# Side-chain changes in a minibinder against a putative quinol monooxygenase

The starting design is a helical minibinder of 72 residues, modelled with its third helix lying across strands and helices of a putative quinol monooxygenase from Planomonospora.

Target: MTDDTLLLRATFQIREEALEAFTDHARALVDAARSEKGVLSYEVLQDPDRPGRYVFLEEYADDDAMRTHMASELVQSYLRRLPRWLAAPATARVGGVRPLDRFSIDPA

Starting design: SALEVLEKAYEEMVEMIKKNSGNKSKEEVEEILAELKEQYELLKESIDDTTTPDEVKGRLFYLKIMVAYKLR

A model of the two together, with the target as the first chain:
Amino acid sequence: MTDDTLLLRATFQIREEALEAFTDHARALVDAARSEKGVLSYEVLQDPDRPGRYVFLEEYADDDAMRTHMASELVQSYLRRLPRWLAAPATARVGGVRPLDRFSIDPA
Amino acid sequence: SALEVLEKAYEEMVEMIKKNSGNKSKEEVEEILAELKEQYELLKESIDDTTTPDEVKGRLFYLKIMVAYKLR
């Protein structure tokens, strides 16, 4: 038996005219996810040189946690709107992650 | 139509599971198919006259992610 967690990386290219609506929903998703049991981390990231390209990086304790998150009305509302916001096909990568070694550099 | 988008996607996911289940036992495949069917029935029940095909496509995105994870 392993204690693997689940990592989901979803990538979206968002049309310029949809950016405000998309970011409003993304903020709501991040805020809600921070209080969900089994959501270990939930971040929406943007490449500073590629406006409109967003990455959701999501870690879940197990697939039950991911299923519960995805079943929520907030997520389902987002998913219903998402195709109208896309400038290109959405993509995702998902898999289990075994425990990782941790390394750090202290701030100055 | 919204329902046609759902039915096509469901059939495609069933075929994907059957063709891409290499390291899975028959019982594991049946469990994945049962979970997919449950999610399909819930989504199908939620479709009404106001539901657009795009809305269904969006909701199917995460269902496809779940299936892909189960097939690993």

On the target's strands and an adjoining loop, binder F61 meets F12, A90, T91 and A92, I65 meets L8, A92 and V94, and Y69 covers L6, V94 and G95. On the target's helices, binder D54 rests against P83, E55 and R59 against R80, and Y62 against M70, while K70 forms a salt bridge with D63.

All structures and outcomes here are computational predictions, not experimental measurements. Every change is to the binder, and each mutant is built on and compared with the working design, the best so far.

## The face of the third helix

Predicted affinity decreases with E55D+Y62V+Y69F. D55 trades packing against target R80 for a salt bridge with target R84, V62 reaches target L79 as well as M70, and F69 adds target G96 to the tyrosine's contacts. However, binder F61 loses target F12, and binder R59 stops packing against R80. These losses may outweigh the gains, but no single change can be blamed.

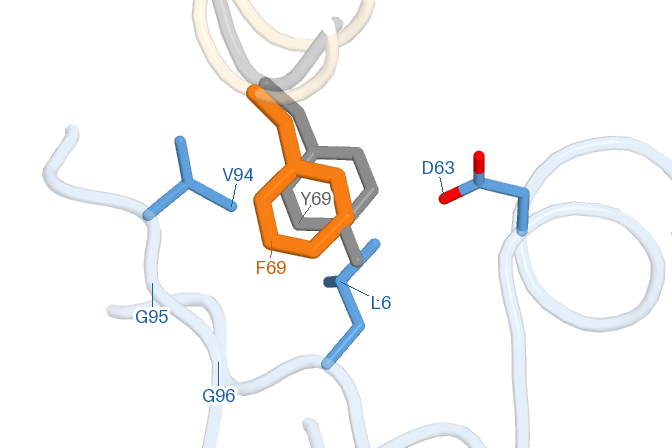
Y69F beside target L6, D63 and V94 to G96, with the old side chain gray, the new one orange and target residues blue. Each close-up shows one of several predicted models, with close polar atoms joined by dashes; only those that persist from model to model count as bonds in the text.

The mutant E35R+K57A+R59Y is inferior by the score. Y59 removes a positive charge next to target R80 and hydrogen-bonds to that residue instead of Q76, while R35 pairs with target D63. A57 gives up a marginal contact with target P83, and binder D54 also loses P83. The new polar contacts look favorable, yet the starting design stays.

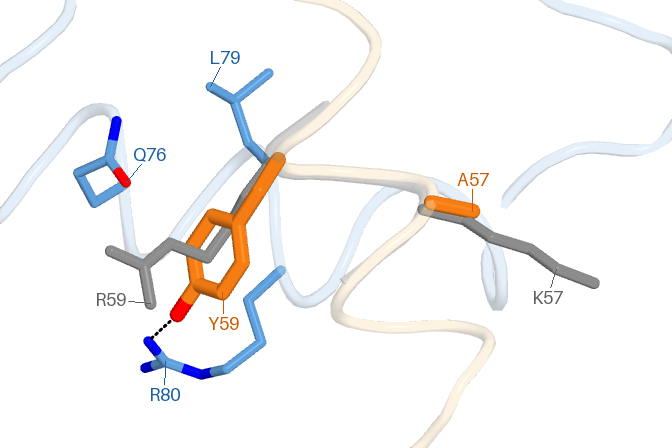
R59Y and K57A near target Q76, L79 and R80.

## The middle of the helix, opposite target M70 and L79

L3E+Y62G is expected to enhance affinity and becomes the working design. Position 3 has no lasting target contact with either residue. Y62 lay against target M70, whereas glycine only grazes M70 and L79. Its neighbors gain, with binder I65 reaching target M70 and binder M66 reaching target M66 and R67. Removing the ring may let the helix settle closer, although the two changes are not tested apart.

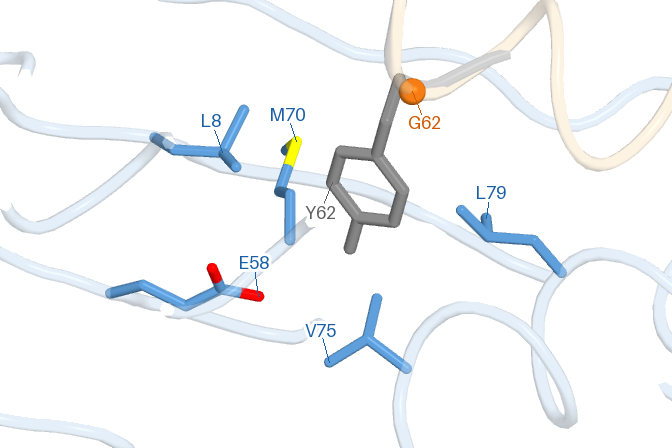
Y62G with target L8, E58, M70, V75 and L79.

With E35D+G62L, predicted affinity falls sharply. D35 turns a faint contact with target R67 into a salt bridge, and L62 packs against target M70 and L79. Meanwhile binder F61 loses target F12 and I65 loses M70, suggesting that leucine makes its contacts at its neighbors' expense.

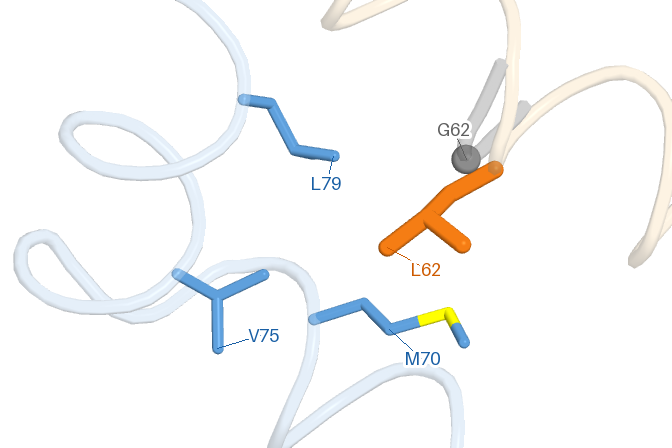
G62L facing target M70, V75 and L79.

E3L+K24L+G62Y is expected to reduce affinity. Positions 3 and 24 remain clear of the target. The restored tyrosine touches target L8, M70 and L79 and hydrogen-bonds to target E58, but binder I65 again loses M70. More contacts at position 62 need not mean a better fit, and the working design keeps glycine.

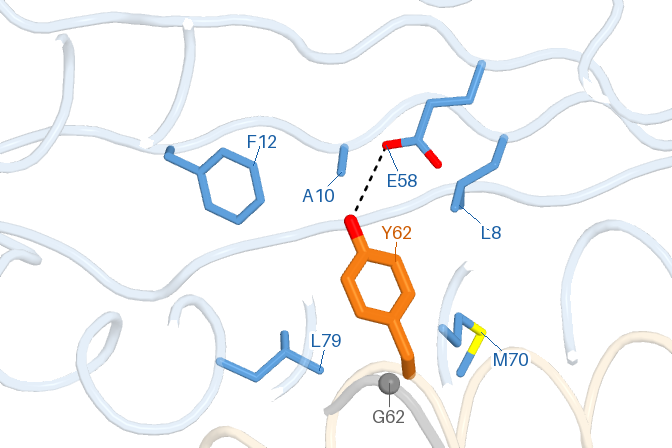
G62Y among target L8, A10, F12, E58, M70 and L79.

## The surface around target R67, R80 and P83

E38A+R59L+K70D is superior by the score, and all three changes are carried forward. L59 gives up the arginine's hydrogen bond to target Q76 but still packs against Q76 and R80, without placing a positive charge beside R80. D70 exchanges a salt bridge with target D63 for one with R67, though it now sits near the like-charged D63. Position 38 stays out of the interface. Relief of repulsion at R80 is a plausible contributor, but its share is unknown.

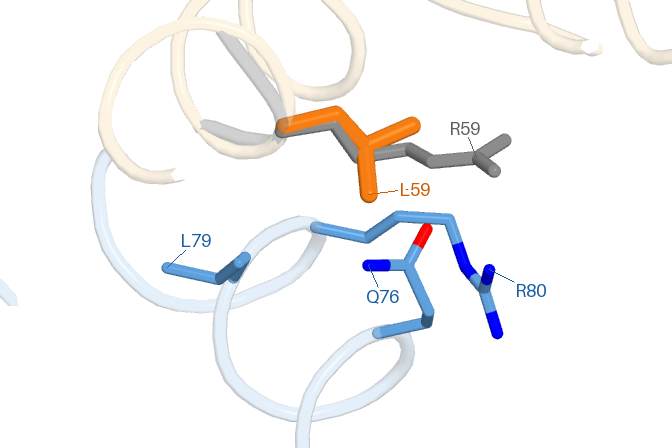
R59L against target Q76, L79 and R80.

G58W alone causes a large drop in predicted affinity. The glycine just brushes target L79 and P83, and with tryptophan the complex can no longer be modelled reliably. There is probably no room for so large a ring where the helix passes this close.

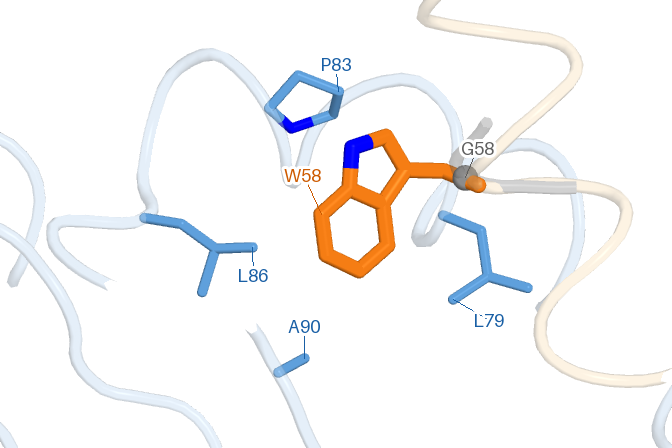
G58W near target L79, P83, L86 and A90.

## The end of the helix, beside target L6 and V94

Predicted affinity increases with Y69L, which joins the working design. Leucine keeps the tyrosine's packing against target L6 and V94 and lets go of G95. A salt bridge that binder E35 had formed with target R67 also disappears. Since this is a lone change, the gain belongs to it, perhaps because a compact aliphatic side chain suits this hydrophobic patch better than a ring with a polar tip.

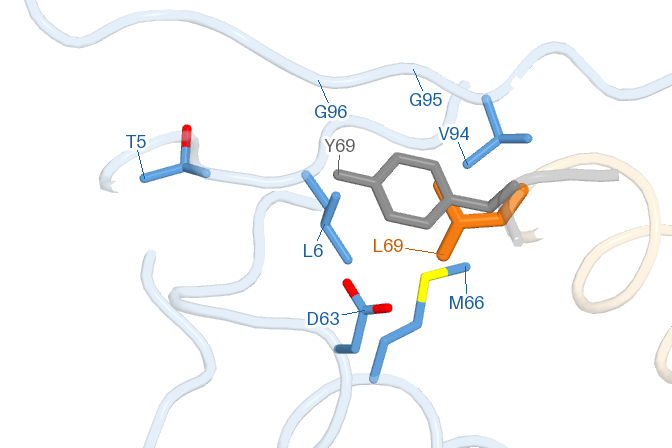
Y69L with target L6, D63, M66 and V94 to G96.

The mutant V29T+L69Y is inferior by the score. Position 29 makes no stable target contact. Tyrosine spreads beyond target L6 and V94 to D63 and G95, and the bridge from binder E35 to target R67 returns. The result agrees with a preference for leucine, despite its smaller footprint.

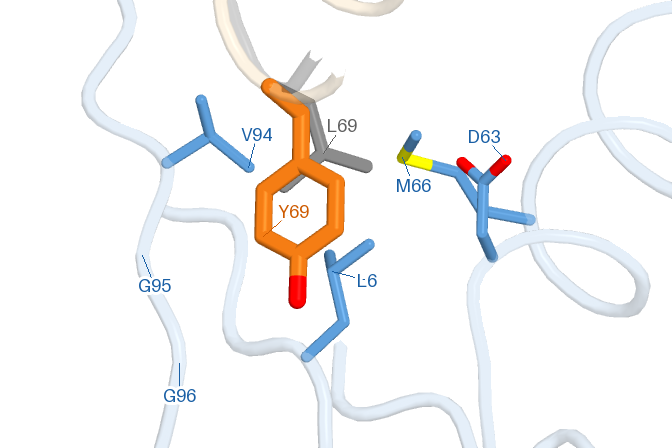
L69Y beside target L6, D63, M66 and V94 to G96.

D70N+R72K is expected to reduce affinity. N70 no longer sets a negative charge beside target D63, but holds target R67 by a hydrogen bond instead of a salt bridge, and binder E35 pairs with R67. K72, like the arginine before it, only skims the target. Losing the charge pair at position 70 may be the cost.

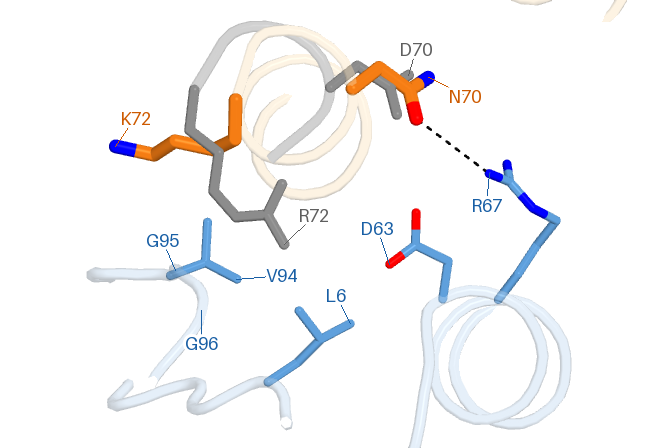
D70N and R72K near target L6, D63, R67 and V94 to G96.

## The two ends of the binding face

L59M is far inferior by the score. Leucine packs against both target Q76 and R80, whereas methionine retains only R80, and a new salt bridge from binder E55 to target R84 does not compensate. Hydrophobicity alone is therefore insufficient here, and leucine's branched shape may be what spans the two residues.

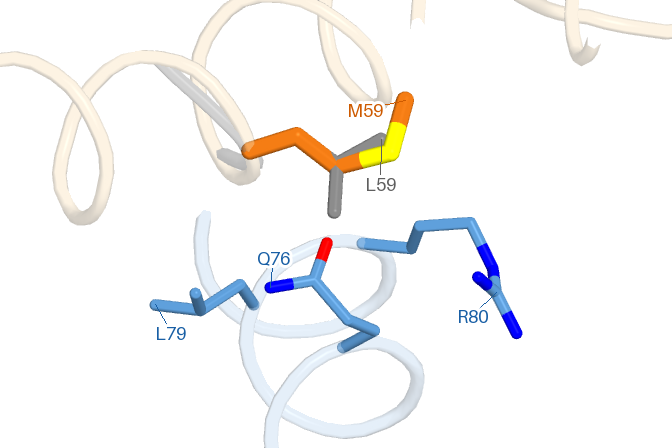
L59M alongside target Q76, L79 and R80.

Predicted affinity decreases with E15K+L69Y. Position 15 lies away from the target, and tyrosine again extends to target D63 and G95. Binder E35 pairs with target R67 and I65 gains target M70, so the contacts do not explain the decline, but it matches the earlier comparisons of leucine and tyrosine.

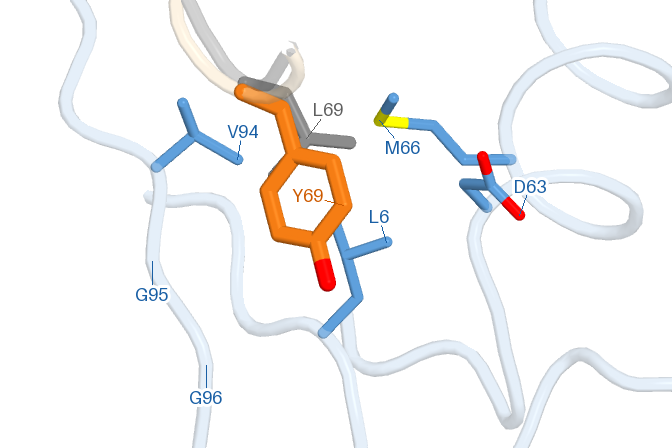
L69Y against target L6, D63, M66 and V94 to G96.

## The hydrophobic center and its rim

M66Y+L69A+R72K is expected to reduce affinity greatly. Binder M66 packs against target M66, R67 and M70, and tyrosine loses M70. A69 keeps target V94 but falls short of L6, while K72 remains peripheral. Binder D54 also loses target P83, and D70 its bridge to R67. The damage is spread along the helix and cannot be assigned to one change.

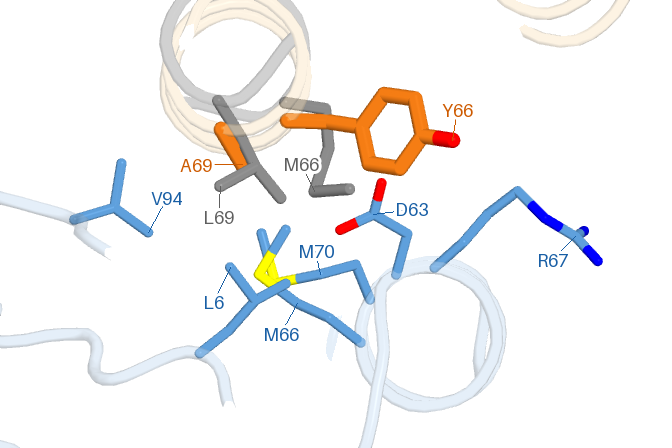
M66Y and L69A with target L6, D63, M66, R67, M70 and V94.

On its own, G62I lowers predicted affinity steeply. Isoleucine packs against target M70 and L79, which glycine hardly reaches. Binder F61 gains L79 and E35 pairs with target R67, but binder D54 loses target P83 and binder M66 loses target M66. As with the other replacements of this glycine, a side chain seems to disturb packing elsewhere.

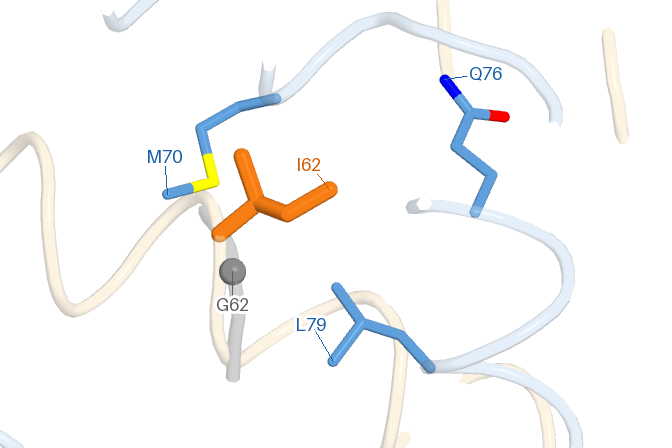
G62I facing target M70, Q76 and L79.

The mutant M66T+R72H is inferior by the score. The short, polar threonine loses both target methionines, M66 and M70, and scarcely meets R67. H72 rests against target G95, a firmer contact than the arginine made, which probably cannot repay the lost hydrophobic packing.

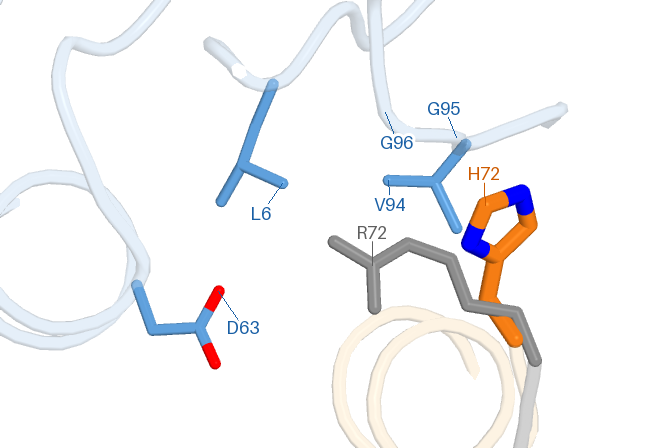
R72H near target L6, D63 and V94 to G96.

With E55D+I65Y+M66E, predicted affinity decreases drastically, and no dependable complex emerges. The original residues packed against target R80 (position 55), L8, A92 and V94 (position 65), and M66, R67 and M70 (position 66). Crowding at 65 and a charge among methionines at 66 are likely causes, though neither is isolated.

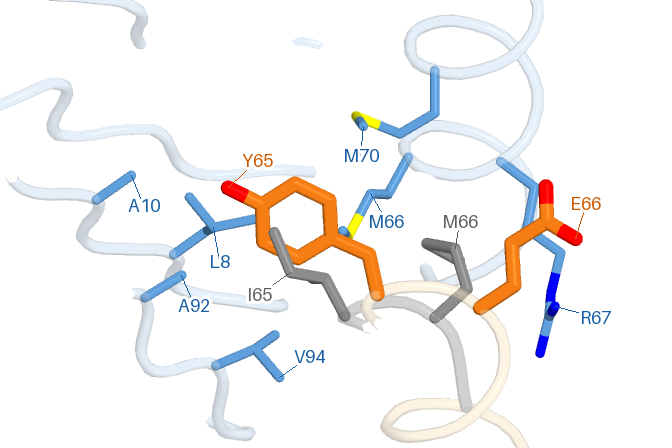
I65Y and M66E with target L8, A10, M66, R67, M70, A92 and V94.

## What the target asks of a binder

The best design carries L3E, E38A, R59L, Y62G, Y69L and K70D. It is far superior to the start by the score, and its interface is predicted with confidence.

Final design: SAEEVLEKAYEEMVEMIKKNSGNKSKEEVEEILAELKAQYELLKESIDDTTTPDEVKGLLFGLKIMVALDLR

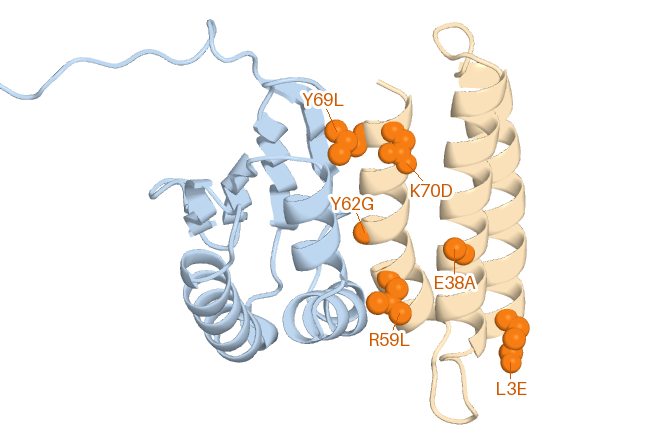
The final complex, with the target pale blue, the binder pale orange and side chains that differ from the start as orange spheres.

The predictions favor a closely seated helix with a hydrophobic face. Binder F61 and I65 cover the target's strands, although F61 is never varied. A long, flexible methionine suits position 66, opposite target M66 and M70. Leucine is preferred at 59, spanning target Q76 and R80, and at 69, against target L6 and V94. At the edges, binder D54 and E55 rest against target P83 and R80, and an acidic residue at 70 pairs with target R67.

The predictions also favor glycine at binder positions 58 and 62. They argue against tryptophan at 58, leucine, isoleucine or tyrosine at 62, methionine at 59 and tyrosine at 69, and, less directly, against replacing I65 or M66. Extra salt bridges from binder positions 35 and 55 do not rescue any mutant and appear to matter less than the fit of the helix as a whole.